# Designing a nanobody against a KaiC-like domain-containing protein

The target was a KaiC-like domain-containing protein from Candidatus Woesearchaeota archaeon.

Target sequence: MQDIVLPKKNEDQLLAKAKELGSEPMFAYSICDWTPGSGLHIAASKPKELDSVRKKAKQAAFVVASSTDEKTIRMIMDAKWIKYFTNIETSTGSDHSHYRRSNFNQVLAKLAKDTSKTYLVDFSHILKIEGKKRKLLLGRIAQNIKICKKYKVPVGIATFATDPYELRNPSDLKAFLRTLKAGKIA

Starting nanobody, numbered sequentially: QVQLQESGGGLVQPGGSLRLSCAASGLRVSDFSMGWFRQAPGKEREFVAMISGRRGSTDYADSVKGRFTISRDNGKNTVYLQMDSLKPEDTAVYYCAAGANIVLLNPGDVPIFSWGQGTQVTVSS

Backbone model:
Amino acid sequence: MQDIVLPKKNEDQLLAKAKELGSEPMFAYSICDWTPGSGLHIAASKPKELDSVRKKAKQAAFVVASSTDEKTIRMIMDAKWIKYFTNIETSTGSDHSHYRRSNFNQVLAKLAKDTSKTYLVDFSHILKIEGKKRKLLLGRIAQNIKICKKYKVPVGIATFATDPYELRNPSDLKAFLRTLKAGKIA
Amino acid sequence: QVQLQESGGGLVQPGGSLRLSCAASGLRVSDFSMGWFRQAPGKEREFVAMISGRRGSTDYADSVKGRFTISRDNGKNTVYLQMDSLKPEDTAVYYCAAGANIVLLNPGDVPIFSWGQGTQVTVSS
Repeated sequence: MQDIVLPKKNEDQLLAKAKELGSEPMFAYSICDWTPGSGLHIAASKPKELDSVRKKAKQAAFVVASSTDEKTIRMIMDAKWIKYFTNIETSTGSDHSHYRRSNFNQVLAKLAKDTSKTYLVDFSHILKIEGKKRKLLLGRIAQNIKICKKYKVPVGIATFATDPYELRNPSDLKAFLRTLKAGKIA
Repeated sequence: QVQLQESGGGLVQPGGSLRLSCAASGLRVSDFSMGWFRQAPGKEREFVAMISGRRGSTDYADSVKGRFTISRDNGKNTVYLQMDSLKPEDTAVYYCAAGANIVLLNPGDVPIFSWGQGTQVTVSS
């Protein structure tokens, strides 16, 4: 089973640990550290940050993008050159009484399906958040998994690890993802 | 730019063999899931075989197990599909694909991020 991993000049350490865990990392890099033919990881807070990398992204093996900005999330869902999306939820603010503020909905899910996207849960992001913020984040992720299932958007999980401690074996990731699907954590 | 170039298709009699090749550029075949899909006329594209990651773990569709063998040459950055004991039902356009065998809720949904142009395989008596 392959995993998306975000190295910080520690590829050898990540590969060694991944081998111990039975994980096979695919490396993704920010635009500043990226070379053609590797994975491209885009964390965009506004539309221009996404648009500025579009031409170079044609040379990426794959593109994974994240944003919590509503306009940028819409652009991610429309972009045929982006395969994966992650980290669209926030861990702050309050939910409405009858639904969560998860930055995802039926319109976005249909766009994601039409452009063949896969929603990825970012395990390392969840690991780094504690307490009330973590519960809020997990609830929003669980809602977005439910929306993805309804509109037949594939759902997966990757560590997005930056150091070996954040890596997990594939069985543990699968168990965690199934628990989120069931809503047992939120 | 990631490019996948298939070759080795053609016409063959039932019971015959073919070897398909997929030369990749713009990615290292050992770093990803590399596979073969096929599409017969009027049918949906279907999974055939995949070889994944540095360990080269393989997976096959039930319809081709024991007859087809996926392999790769990392030095040539090329993936192969050896097709033996071919049947008329194997007639299709065969596509090379690059993707990821990541942890999914539904294990059948392999994310493919690059496709080849396809090569025709015809098995007829």

All structures and effects on binding described here were predicted by computation, and none was measured in a laboratory.

## CDR3 and CDR1 around the target's N-terminus

The first design carried V103K in CDR3, and its predicted effect was strongly negative. Val103 had rested against target Met1, Ile157, Pro170, Leu173 and Lys174, with a main-chain hydrogen bond to Ile157. With lysine, the nanobody could not be placed reliably on the target. A positive charge was probably ill suited to this largely nonpolar pocket, particularly beside target Lys174.

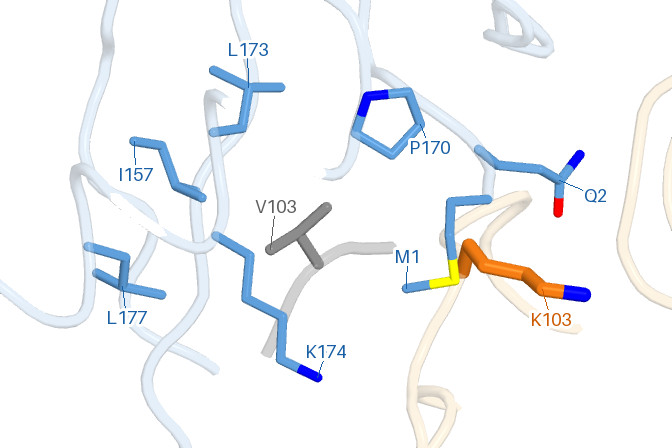
V103K is overlaid on the earlier pose, with the old side chain gray, the new one orange, and target residues including Met1, Ile157 and Lys174 blue. Dashes in these pictures mark polar contacts in a single prediction; the text counts only contacts that most of the models share.

The neighboring substitution I102F was computed to be favorable. Ile102 had touched target Gln2 and Leu120, whereas phenylalanine also reached Asp3, Ile4, Met26 and Tyr84. The broad ring appeared to fill space that isoleucine had left open. This design became the parent sequence, the basis for further substitutions and comparisons.

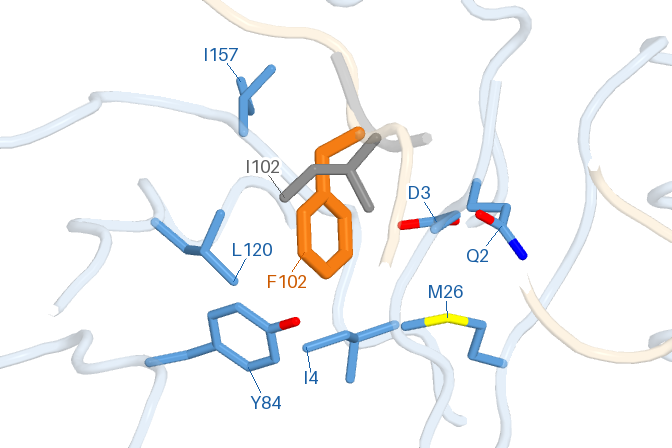
I102F is shown among target Gln2, Asp3, Ile4, Met26, Tyr84 and Leu120.

In CDR1, F32N had a negative predicted effect. Phe32 had covered target Met26, Ala61 and Phe62, but the small, polar asparagine only grazed Gln2, presumably leaving that hydrophobic patch uncovered. Binder Ser33 also lost its hydrogen bonds to target Gln2.

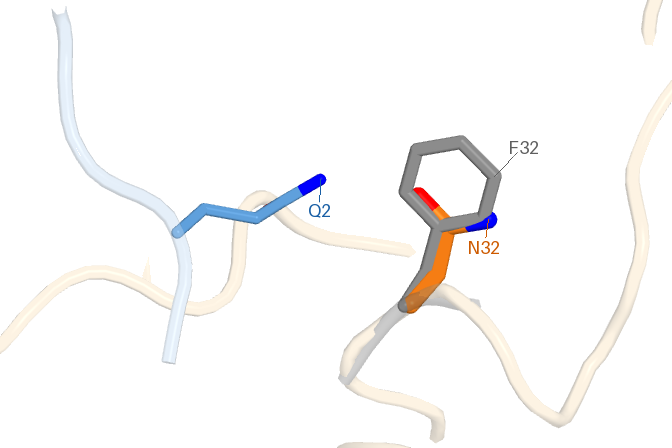
F32N appears beside target Gln2, with the old binder overlaid on the new pose.

N101K, in CDR3, was computed to be strongly unfavorable. Asn101 had hydrogen-bonded to target Gln2 through its backbone, and the lysine design yielded no dependable complex. Because lysine offers the same backbone groups, those bonds alone did not explain the result; its length or charge may have been hard to accommodate.

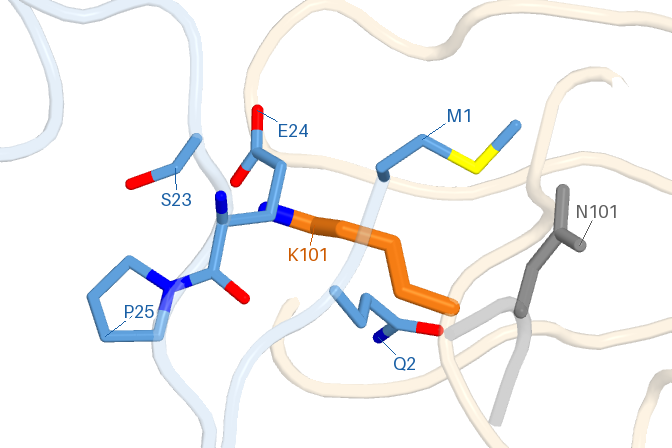
N101K is overlaid on the earlier pose near target Met1, Gln2 and Glu24.

For S33N in CDR1, the predicted effect was negative. Ser33 had bonded to target Gln2 through both backbone and side chain, while asparagine kept only a side-chain hydrogen bond. Binder Pro111 also lost contact with target Thr118. A new bond from binder Arg55 to the backbone of target Ser23 apparently did not compensate.

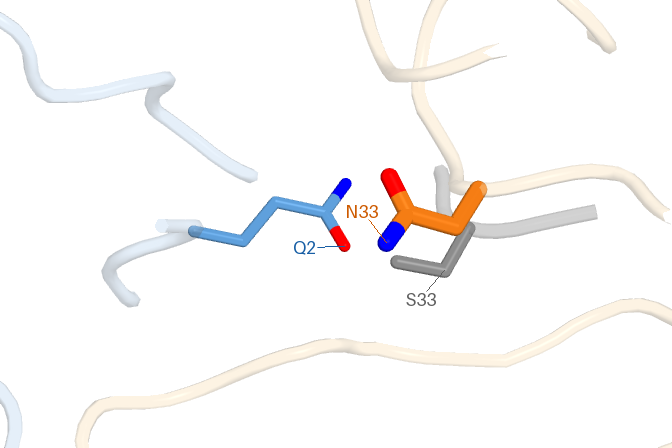
S33N is shown next to target Gln2.

The design carrying F32Y was computed to be favorable. Tyrosine preserved the ring's contacts with target Met26, Ala61 and Phe62 and added a hydrogen bond to the backbone of Gly37. This anchoring by the hydroxyl seemed to outweigh the loss of hydrogen bonds from binder Ser33 and Asn101 to target Gln2. Tyr32 joined Phe102 in the parent sequence.

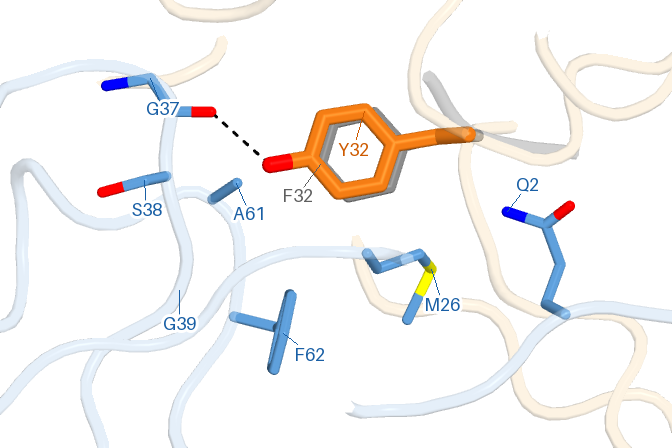
F32Y is shown with target Met26, Gly37, Ala61 and Phe62.

F102S produced a large negative predicted effect. In the parent sequence, Phe102 lay among target Gln2, Asp3, Ile4, Met26, Tyr84, Leu120 and Ala158; with serine, no reliable binding arrangement emerged. The progression from serine through isoleucine to phenylalanine suggested that this pocket rewarded hydrophobic bulk.

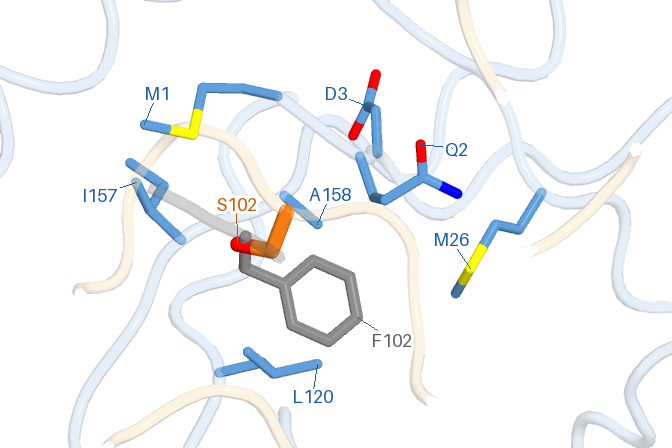
F102S is overlaid on the earlier pose among target Gln2, Met26, Leu120 and Ala158.

S33R was computed to be highly unfavorable. Serine and arginine alike only brushed target Gln2, so the local contacts explained little. Elsewhere, binder Arg54, Ala100 and Ile112 lost contacts with target Leu15, Gln2 and Lys83, respectively. Together with S33N, this suggested that larger side chains at position 33 disturbed the seating of the loops.

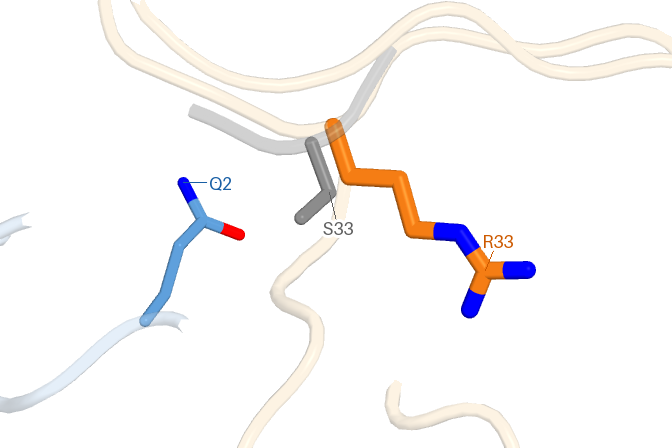
S33R is shown beside target Gln2.

## The patch around target Ala61 and Phe62

The predicted effect of F113Y, in CDR3, was strongly negative. Phe113 had lain against target Ala61 and Phe62, whereas tyrosine contacted Lys83 and Tyr84, and binder Tyr32 lost its bond to target Gly37. Unlike the hydroxyl added at position 32, this one found no hydrogen-bond partner on the target and may have displaced the ring.

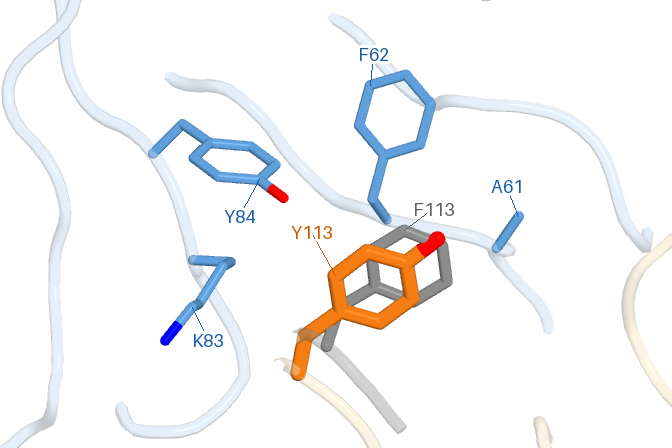
F113Y is shown with target Ala61, Phe62, Lys83 and Tyr84.

Y32R was computed to be very unfavorable. Arginine contacted target Gln2, giving up the tyrosine's packing against Met26, Ala61 and Phe62 and its bond to Gly37. The whole nanobody shifted, and its Val2, Asp31 and Arg54 lost contacts too. A flexible, charged side chain was apparently a poor replacement for a ring on this nonpolar surface.

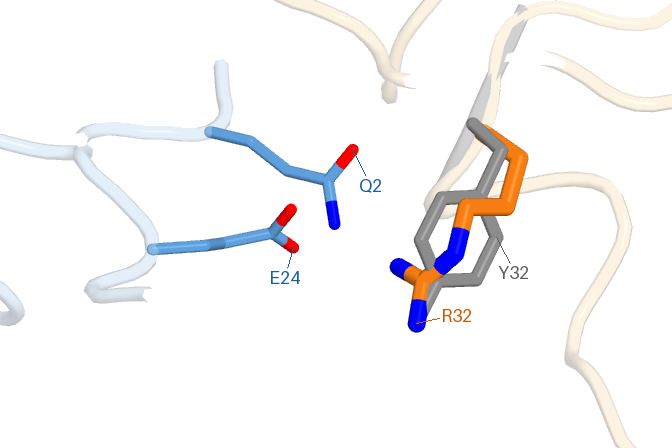
Y32R appears near target Gln2 and Glu24, with the old binder overlaid on the new pose.

## Along the CDR3 loop

With L104F, the predicted effect was large and negative. Leu104 had only skimmed target Val155, Gly156 and Leu177. Phenylalanine settled against target Thr118 and Pro154, but in a shifted complex where binder Tyr32 no longer touched target Met26. New contacts, including a salt bridge from binder Asp59 to target Lys174, seemingly could not repay the disruption of the original fit.

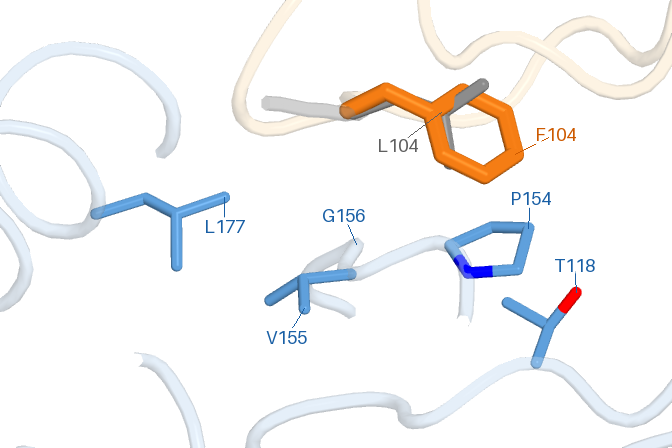
L104F is shown with target Thr118, Pro154, Val155, Gly156 and Leu177.

The F113I design was computed to be unfavorable. Isoleucine made only glancing contact with target Ala61, Phe62 and Tyr84, and the bond between binder Tyr32 and target Gly37 disappeared. Hydrophobicity alone therefore seemed insufficient: taken with F113Y, the result pointed to a need for the reach of a ring without a polar tip.

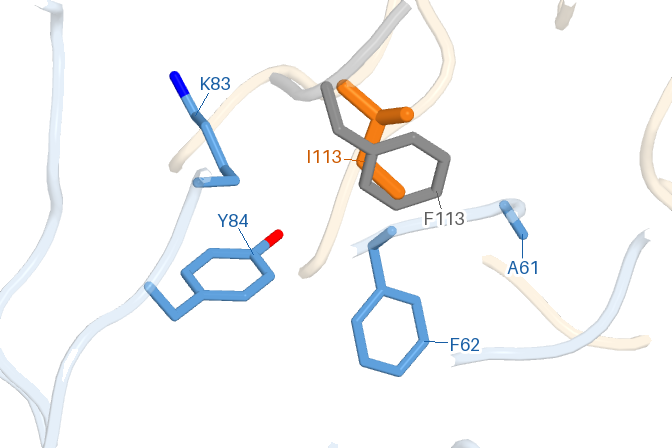
F113I is shown near target Ala61, Phe62, Lys83 and Tyr84.

V103F was computed to be roughly neutral. Phenylalanine kept target Met1 and Lys174 as partners but exchanged Ile157, Pro170 and Leu173 for Leu177 and Arg178. Gains and losses apparently balanced, so the site tolerated a larger nonpolar group where it had not tolerated lysine. The parent sequence kept Val103.

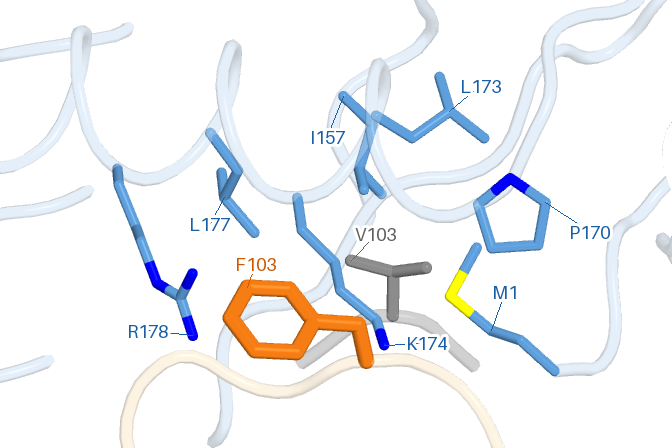
V103F is shown among target Met1, Ile157, Lys174, Leu177 and Arg178.

D109I had a strongly negative predicted effect. Asp109 had contacted only target Pro154, yet the isoleucine design gave no trustworthy model of the complex. That modest contact did not account for so large a change. Aspartate may have supported the shape of CDR3 or suited a position exposed to water.

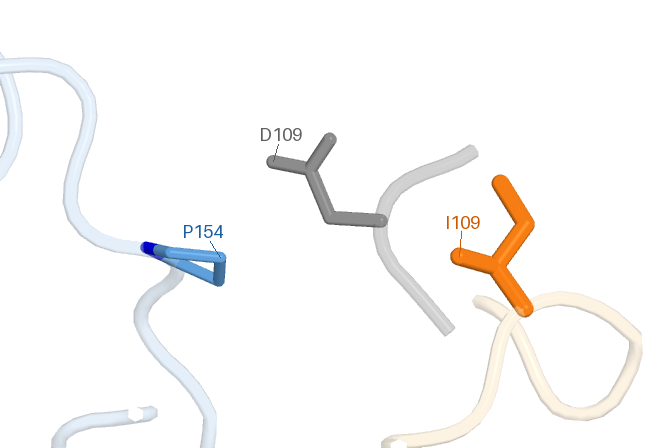
D109I is overlaid on the earlier pose beside target Pro154.

## CDR1, CDR2 and the start of CDR3

The CDR1 substitution G26R was computed to be unfavorable. Binder Gly26 had lain just within reach of target Gly37. Arginine added only faint contacts with target Gln59 and Ala61, while binder Tyr32 lost its hydrogen bond to Gly37. The backbone freedom of glycine may have helped to position that tyrosine.

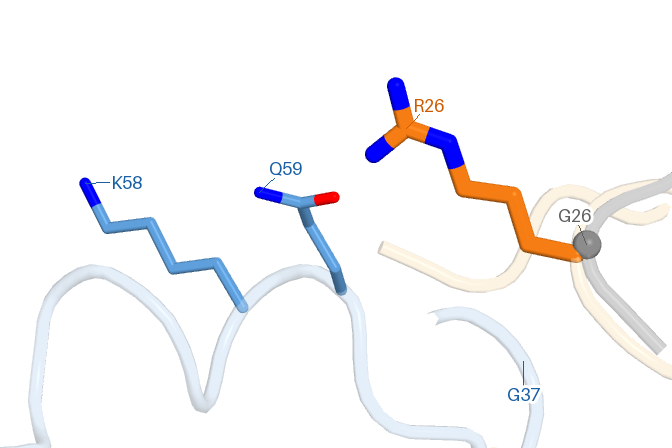
G26R is shown near target Gly37, Lys58 and Gln59.

In CDR2, the predicted effect of S52G was negative. Ser52 had lightly touched target Gln2 and Glu24, and glycine made no persistent contact. At target Gln2, binder Ser33 and Asn101 gained hydrogen bonds while Ala100 lost its packing. These mixed changes offered no clear explanation, although glycine may have loosened the loop.

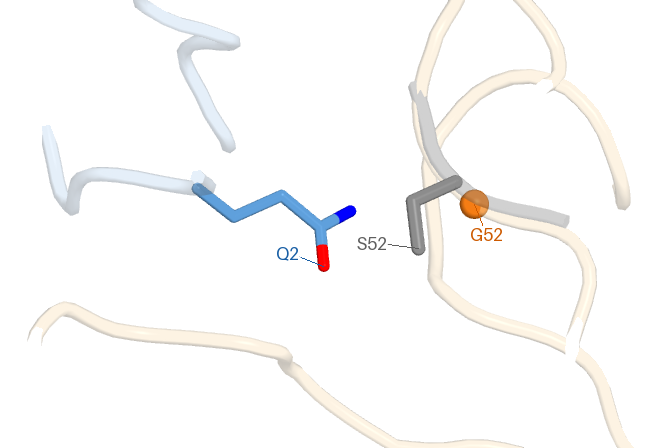
S52G is shown with target Gln2.

Y32M was computed to be unfavorable. Methionine retained contact with target Phe62 but lost Met26, Ala61 and the hydrogen bond to Gly37. Binder Phe113 also parted from target Ala61. As with asparagine and arginine, the result suggested that this patch was best covered by a flat aromatic ring.

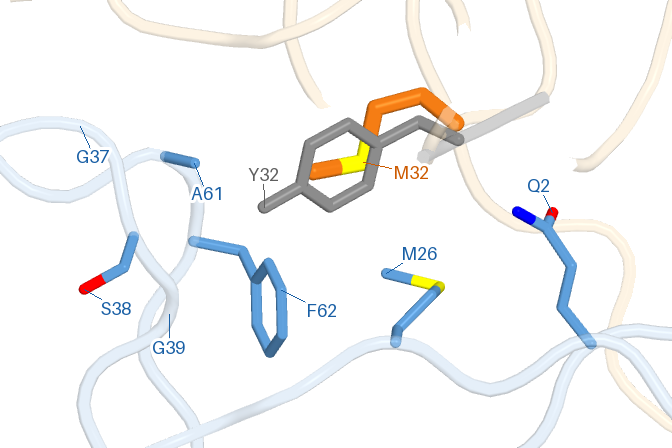
Y32M is shown with target Met26, Gly37, Ala61 and Phe62.

A100G, in CDR3, had a positive predicted effect. Ala100 had pressed against target Gln2 and Met26, whereas glycine only grazed these residues and Tyr84. Lighter contact did not itself explain the gain; removing the methyl group may have eased crowding or allowed a more relaxed backbone. The substitution was kept.

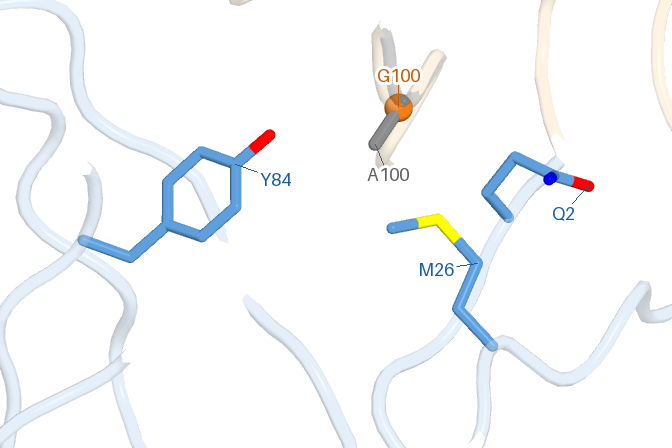
A100G is shown near target Gln2, Met26 and Tyr84.

## The interface as a whole

The best design combined F32Y, A100G and I102F. It was computed to be far more favorable than the starting nanobody, and its interface was predicted with confidence.

Final sequence: QVQLQESGGGLVQPGGSLRLSCAASGLRVSDYSMGWFRQAPGKEREFVAMISGRRGSTDYADSVKGRFTISRDNGKNTVYLQMDSLKPEDTAVYYCAAGGNFVLLNPGDVPIFSWGQGTQVTVSS

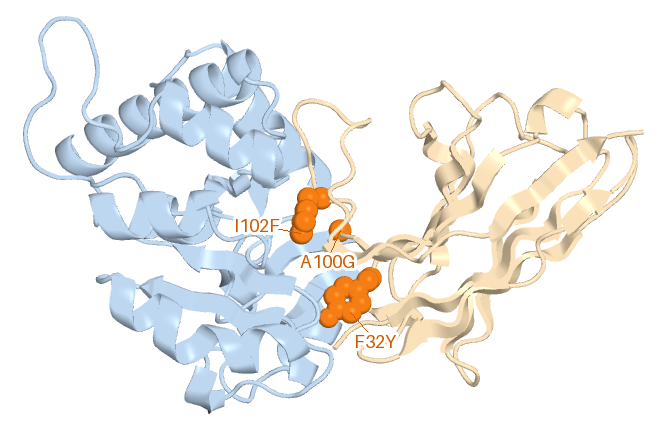
The whole final complex is shown with the target pale blue, the binder pale orange, and side chains that differ from the start as orange spheres.

The predictions favored a binder whose CDR3 combined main-chain hydrogen bonds with nonpolar packing. Binder Asn101, Val103 and Leu105 paired with the backbones of target Gln2, Ile157 and Val155, respectively. Position 102 did best with a large hydrophobic ring reaching target Ile4, Met26, Tyr84 and Leu120, while position 103 accepted either valine or phenylalanine. Glycine was preferred to alanine at position 100.

Around target Ala61 and Phe62, the predictions favored aromatic residues: tyrosine at binder position 32, where its hydroxyl reached the backbone of target Gly37, and phenylalanine at position 113. Binder Arg54 and Arg55 formed salt bridges with target Glu24 in the final model, although neither was tested by substitution.

The changes to avoid, according to the predictions, were long, positively charged side chains at binder positions 26, 32, 33, 101 and 103, loss of the rings at 32, 102 and 113, a hydroxyl on the ring at 113, and added bulk at 33 or 104. Binder Ser52 and Asp109 were also preferred to the replacements tried, so sparse contact with the target did not mean that a position was free to change.